# Designing a minibinder against XisI

The target is the XisI protein from Cyanophyceae.

Target sequence: MDRLEQYRTEICTVFNQYLKDLPSKEQNETIAICDEKTDNYLLMNVGWNGYQRQHGIFFHLRIIEEKIHIEWNGTEEIVENLIEQGIPESAFIPAFRHPDFRAELAIV

Starting binder sequence: SLLQELQLKSITNQITKEIDAFKNKPLDKKILKVIVQELKYRKQTLKQIVGLSDKQIKKIILNVFKYVEFPEKDAKKIIKKVFQ

Predicted complex (target, then binder):
């Protein structure tokens, strides 16, 4: 399995494990969208909390030139779990931060 | 809901780690921009997935500043910029 296919597989595996650990009985659910055609991998909430509409992407990865760009990092542990699966920390680009500020804070 | 509580806890942990990382650094112009940008980003996430108001988010962030014992004068400056 080449490096790109490894990243695709591991991202979707970690996303599916994240979803598996969430409660499944609520009007608000979290879904994963794994699109290998564009290499966009999303977690989003869809539903209702009472009368309040819940709809939004809270985690977003893109694979660009064999790097994993973190476009939105709205939950902990996913990046850590990907590193534990063997993806080097150097593969991650904190794209949610302006380039001038990326060295000032670790990915959390 | 249980989902909302788990997601709020996760984002609050991210905020705590970020604020704690700057606790012992002088709040110069660049560091102020960095922490304000990060907290505006976290504010947006709390609105989108937890559905909190600005008032609720402000209270959470203030409680984190207090919890990690962040310098009060600097915390007030940061809060003012995040919620202006």

All structures and effects described here come from computation, not experiment.

## 1. V50W

The interaction between the target and the V50W variant is predicted to benefit. Val50, in the binder's second helix, only grazes target Gln54. Tryptophan lies against target Phe58, and its backbone forms a hydrogen bond to Gln54. The large ring probably covers nonpolar surface that valine cannot reach. This variant becomes the template, the design on which further substitutions are made.

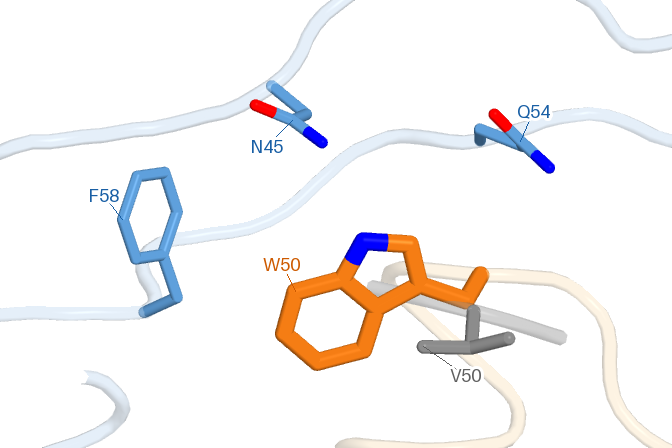
V50W beside target Asn45, Gln54 and Phe58, with the old side chain gray, the new one orange and target residues blue. Here and below, any dashes link polar atoms that lie close in one sampled model; the description keeps to bonds found in a majority of the models.

## 2. L6R, E38N and T45Q

The variant carrying L6R, E38N and T45Q is predicted to bind more strongly than the template. In the first helix, Arg6 keeps leucine's contact with target Pro23, adds Leu22 and forms a salt bridge with Glu77. In the second, Asn38 gives up glutamate's salt bridge to target Arg97 and rests against Leu105. Gln45 stays on target Trp72, as threonine did, and extends to hydrogen-bond with Asn73.

The new polar pairings plausibly outweigh the lost one, but the binder also shifts, and no single substitution can take the credit. All three enter the template.

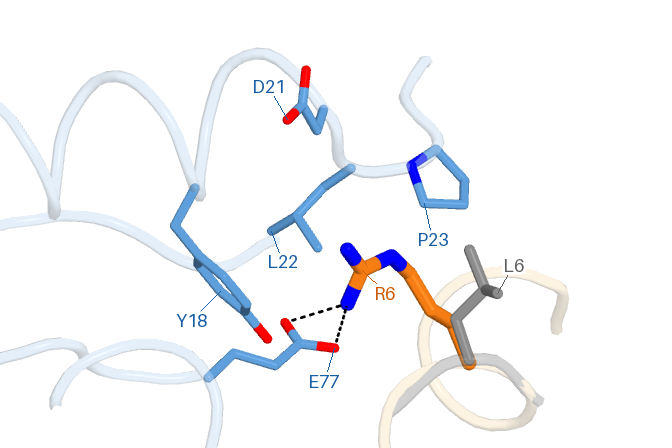
L6R with target Tyr18, Asp21, Leu22, Pro23 and Glu77.

## 3. S1Y

Binding after S1Y is predicted to be much weaker. Ser1, at the binder's amino terminus, hydrogen-bonds to target Asn28, whereas tyrosine merely brushes Lys25 and Asn49. The backbones of binder Leu2 and Leu3 also lose their hydrogen bonds to target Glu26, suggesting that the bulky ring unseats the start of the helix. Ser1 stays.

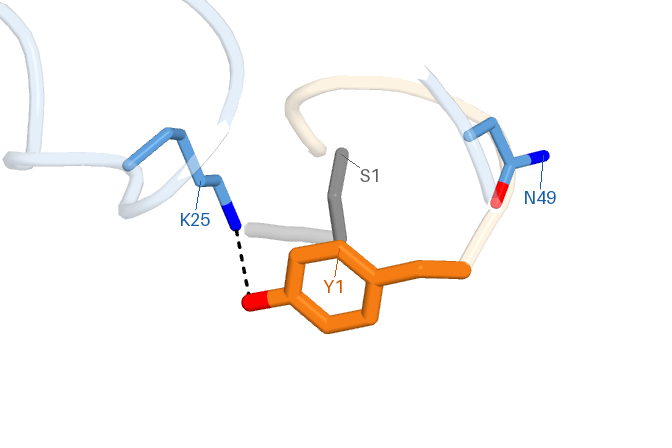
S1Y near target Lys25 and Asn49, with the old binder superposed on the new pose.

## 4. Q44H

With Q44H, the binder's predicted hold on the target is far looser. Gln44 in the second helix lies against target Trp72, but histidine finds no lasting contact. A flexible glutamine may settle onto the indole in a way that the stiffer imidazole cannot. The template keeps Gln44.

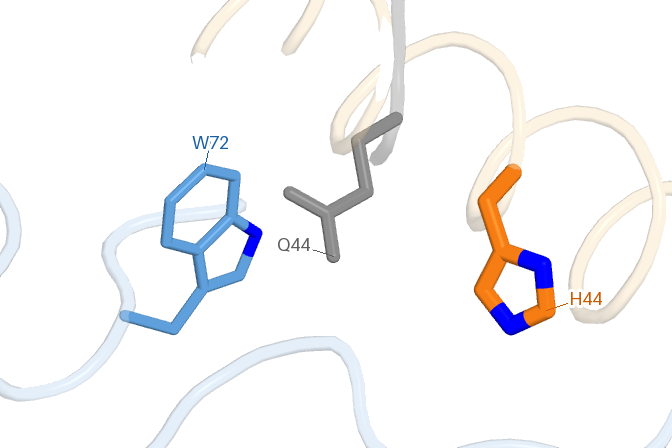
Q44H and target Trp72.

## 5. K17G

The modelled interaction suffers greatly in the K17G variant. Lys17 in the first helix forms a salt bridge with target Glu76. Glycine has no side chain to offer, and binder Gln14 loses its contacts with Glu76 as well. The missing charge is a likely cause, perhaps compounded by glycine's tendency to destabilize helices. Lys17 is retained.

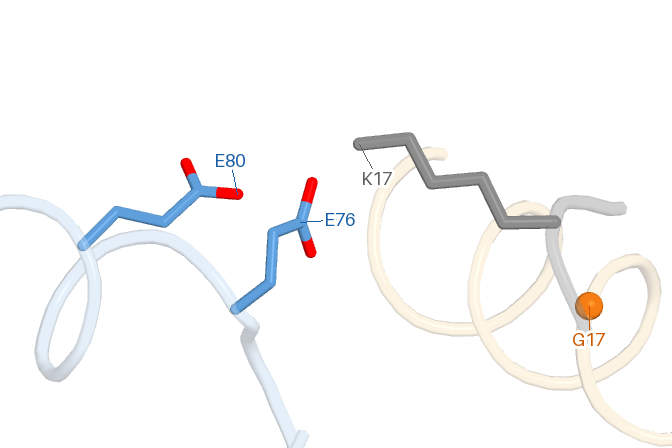
K17G with target Glu76 and Glu80.

## 6. R42H

The R42H variant is expected to bind far more weakly than the template. Arg42 in the second helix hydrogen-bonds to both the backbone and the side chain of target Asn73. Histidine is shorter and may be unable to reach them, although this variant yields no reliable binding geometry in which to check. The template is unchanged.

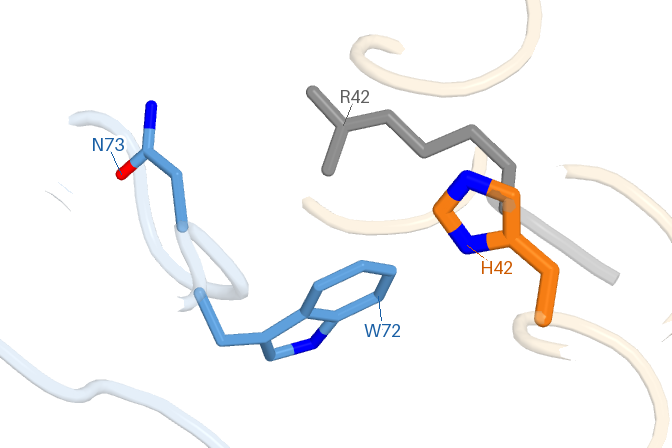
R42H with target Trp72 and Asn73.

## 7. S1E

Computed binding after S1E is much weaker. Glutamate loses serine's hydrogen bond to target Asn28 and makes only glancing contact with Pro23. As with tyrosine, the backbone bonds from binder Leu2 and Leu3 to target Glu26 disappear. That an aromatic and an acidic residue do similar harm suggests this terminus prefers a small side chain. Serine again stays.

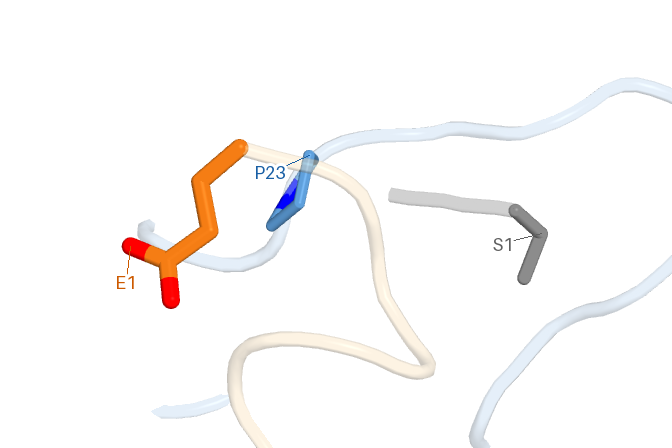
S1E near target Pro23, with the old binder superposed on the new pose.

## 8. Q14L, K17E and Y41R

Together, Q14L, K17E and Y41R are predicted to loosen the binder's hold greatly. Leu14 lies along the target loop from Asn73 to Glu76 but lacks glutamine's hydrogen bond to the Glu76 backbone. Glu17 abandons target Glu76 for a salt bridge with Arg97. Arg41 keeps only Trp72 among tyrosine's target partners, losing Phe96 and the hydrogen bonds to Asn73.

The binder shifts, and the new salt bridge apparently cannot repay these losses. The blame cannot be apportioned, and none of the three is adopted.

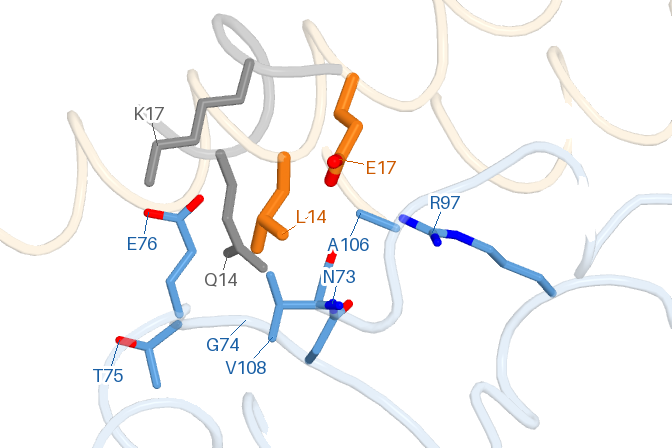
Q14L and K17E with target Asn73, Gly74, Thr75, Glu76, Arg97, Ala106 and Val108.

## 9. V34M

The predicted interaction is essentially unaffected by V34M. Val34 in the second helix touches target Phe101, Glu104 and Leu105; methionine keeps the first two and loses Leu105. This patch seems to accept either nonpolar side chain, with no reward for extra length. The template keeps valine.

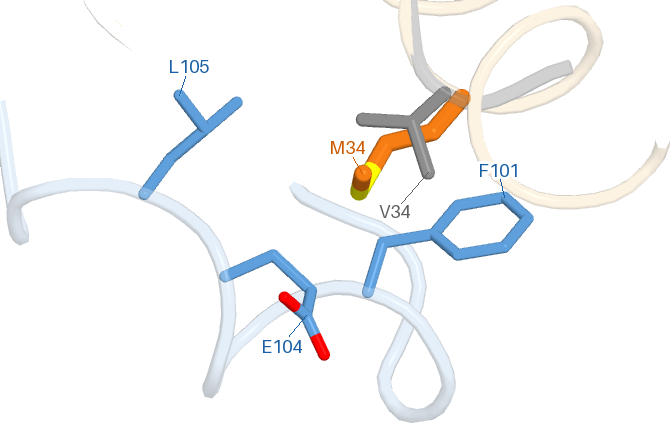
V34M with target Phe101, Glu104 and Leu105.

## 10. F22R

The F22R variant is expected to bind far more weakly than the template. Phe22 in the first helix rests on target Glu104 and Leu105. Arginine still touches Leu105 and adds a salt bridge and a hydrogen bond to Glu104, so its own contacts do not explain the decline. Exposed polar bonds may be a poor exchange for an aromatic ring, and elsewhere binder Lys33 leaves target Phe101. Phe22 is retained.

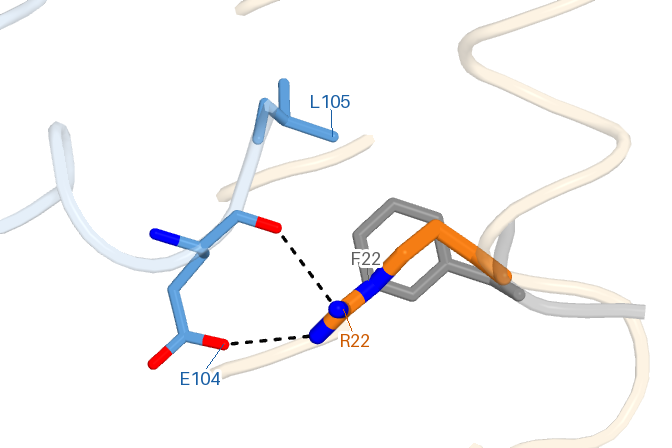
F22R with target Glu104 and Leu105.

## 11. I11L, Y41E and I49M

Binding after I11L, Y41E and I49M is predicted to be much weaker. Leu11 in the first helix settles on target Gly74, which isoleucine only skims. Met49 in the second keeps target Phe58 and adds Asn45 and a backbone hydrogen bond to Gln54. Glu41 pairs with target Arg97 but forfeits tyrosine's contacts with Trp72, Asn73 and Phe96, and the binder shifts. Losing the tyrosine is a plausible cause, though it is not tested alone. All three are set aside.

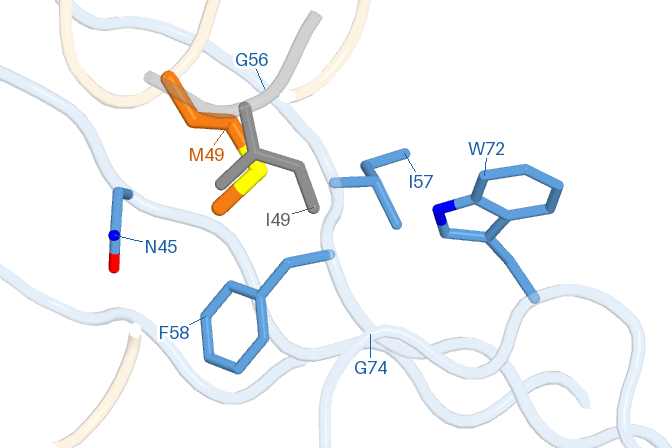
I49M with target Asn45, Gly56, Ile57, Phe58, Trp72 and Gly74.

## 12. Q7K, Q14E and F22Y

The computed hold is far looser with Q7K, Q14E and F22Y, all in the first helix. No dependable geometry emerges, so only the template's contacts offer clues. Gln7 hydrogen-bonds to target Tyr18, Thr30 and Asn45, using an amide that both donates and accepts, whereas lysine only donates. Glu14 would put negative charge beside target Glu76, and Tyr22 would add a hydroxyl near target Glu104 and Leu105. Any of these could contribute, and none is kept.

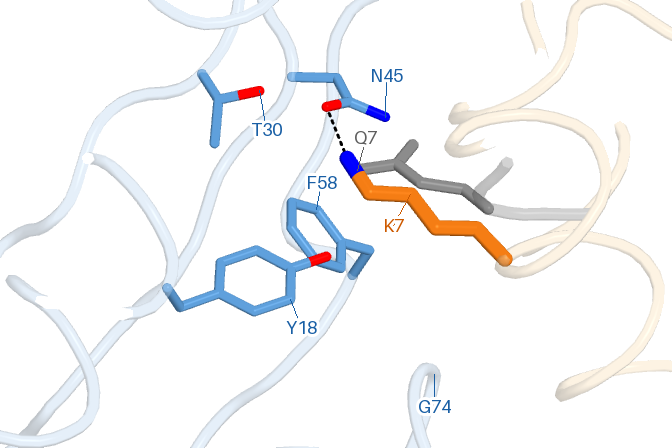
Q7K with target Tyr18, Thr30, Asn45, Phe58 and Gly74.

## 13. Q14M

The interaction with the target is predicted to benefit from Q14M. Like glutamine, methionine lies on target Thr75 and Glu76, although it cannot keep the hydrogen bond to the Glu76 backbone. Binder Ser10 also comes to rest against Thr75. The contacts alone do not account for the gain, but a flexible nonpolar chain may fit this loop at less cost than an amide that must shed water. Met14 joins the template.

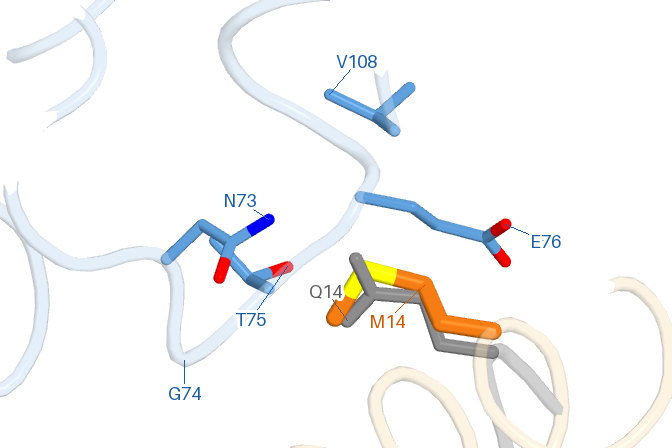
Q14M with target Asn73, Gly74, Thr75, Glu76 and Val108.

## 14. R42D

The R42D variant is expected to bind far more weakly than the template. Binder Arg42 sits close to the like charge of target Arg97, a clash that aspartate removes. Yet aspartate only touches Trp72, the hydrogen bonds to Asn73 vanish, and the binder shifts. Taken with R42H, this suggests that a long hydrogen-bond donor matters more here than relief from repulsion. Arg42 stays.

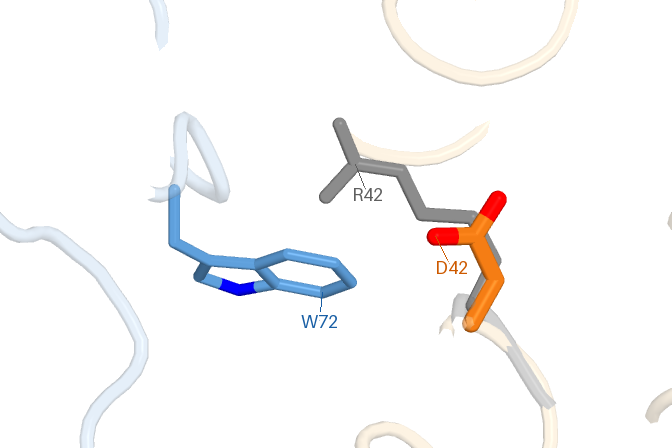
R42D and target Trp72, with the old binder superposed on the new pose.

## 15. Q45F

Modelled binding after Q45F is much weaker. Phenylalanine keeps glutamine's contact with target Trp72 and adds Phe58 and Gly74, but cannot hydrogen-bond to the Asn73 backbone. Binder Tyr41 and Arg42 lose their bonds to the Asn73 side chain too. The ring probably disturbs a polar network worth more than the added packing. The template keeps Gln45.

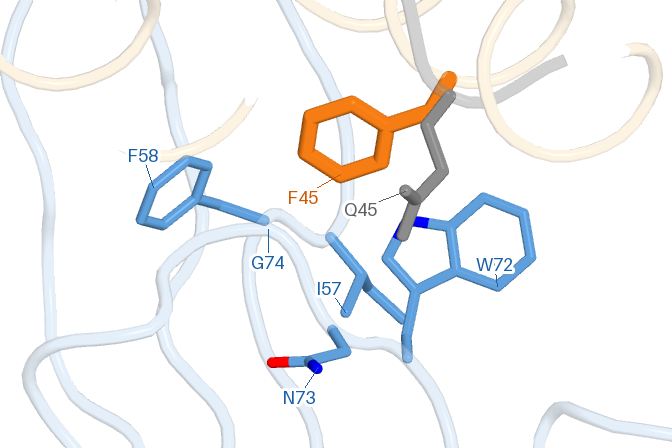
Q45F with target Ile57, Phe58, Trp72, Asn73 and Gly74.

## 16. Q7Y, M14K and Y41L

Combining Q7Y, M14K and Y41L makes the predicted hold far looser. Tyr7 retains target Tyr18 and Phe58 but loses glutamine's hydrogen bonds to Thr30 and Asn45. Lys14 keeps methionine's contacts, adding a hydrogen bond to the target's Thr75 backbone and a salt bridge with Glu80. Leu41 lies against target Trp72, Phe96 and Arg97 but has no hydroxyl for Asn73. The losses at binder positions 7 and 41 may outweigh the additions at 14, though the effects cannot be separated. The template stands.

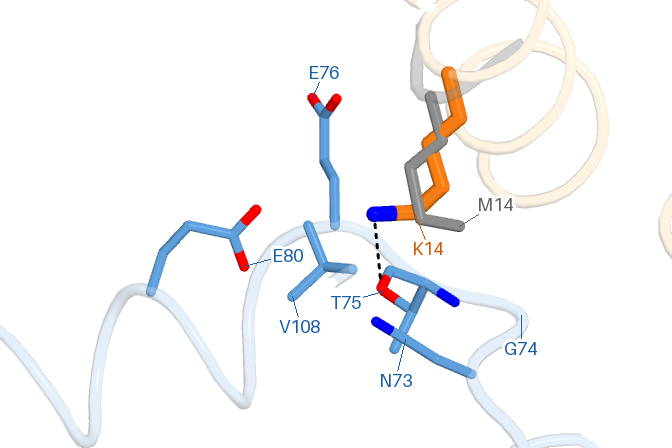
M14K with target Asn73, Gly74, Thr75, Glu76, Glu80 and Val108.

## 17. L3A

The computed interaction suffers greatly in the L3A variant. Leu3, near the start of the first helix, nestles against target Leu22, Asn28 and Glu29. Alanine keeps only the backbone hydrogen bond to Glu26, and binder Gln7 loses target Thr30, Asn45 and Phe58. Leucine's bulk thus appears both to fill this site and to position the next helical turn. Leu3 is retained.

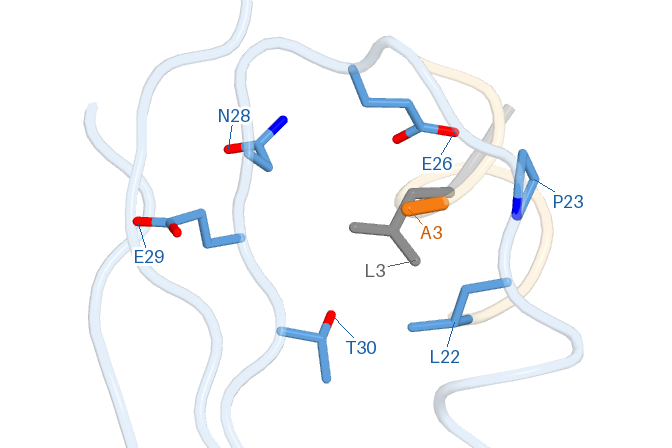
L3A with target Leu22, Pro23, Glu26, Asn28, Glu29 and Thr30.

## The resulting design

The best design carries L6R, Q14M, E38N, T45Q and V50W. It is predicted to bind far better than the starting binder, and its interface is modelled with confidence.

Final binder sequence: SLLQERQLKSITNMITKEIDAFKNKPLDKKILKVIVQNLKYRKQQLKQIWGLSDKQIKKIILNVFKYVEFPEKDAKKIIKKVFQ

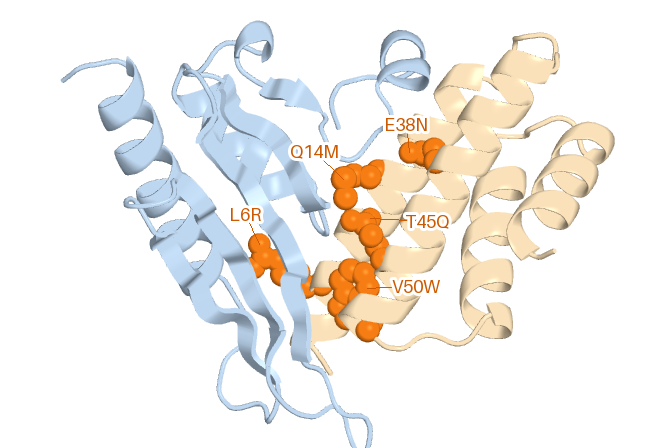
The whole final complex, with the target pale blue, the binder pale orange and side chains that differ from the start shown as orange spheres.

## What the predictions favor against XisI

Along the binder's first helix, the predictions favor a small residue at position 1, leaving the adjacent backbone free to bond with target Glu26, and a substantial nonpolar side chain at 3. Gln7 suits the polar site formed by target Tyr18, Thr30 and Asn45, though its replacements were tested only in combinations. Lys17 answers the charge of target Glu76 and Glu80, and Arg6, adopted as part of a group, that of Glu77. Methionine is preferred to glutamine at 14, and phenylalanine to arginine at 22.

The second helix centers on target Trp72 and Asn73. Here the predictions favor side chains that combine reach or packing with hydrogen-bonding ability: Arg42, Gln44, Gln45 and, on evidence from combined substitutions, Tyr41. Tryptophan at 50 suits target Phe58, while position 34 accepts valine or methionine.

The predictions argue against enlarging the amino-terminal residue, stripping the side chains at 3 or 17, and exchanging the bonds to target Asn73 for extra nonpolar contact. They also caution against giving up an aromatic contact for a new salt bridge, a trade that accompanies much weaker predicted binding at both positions 22 and 41.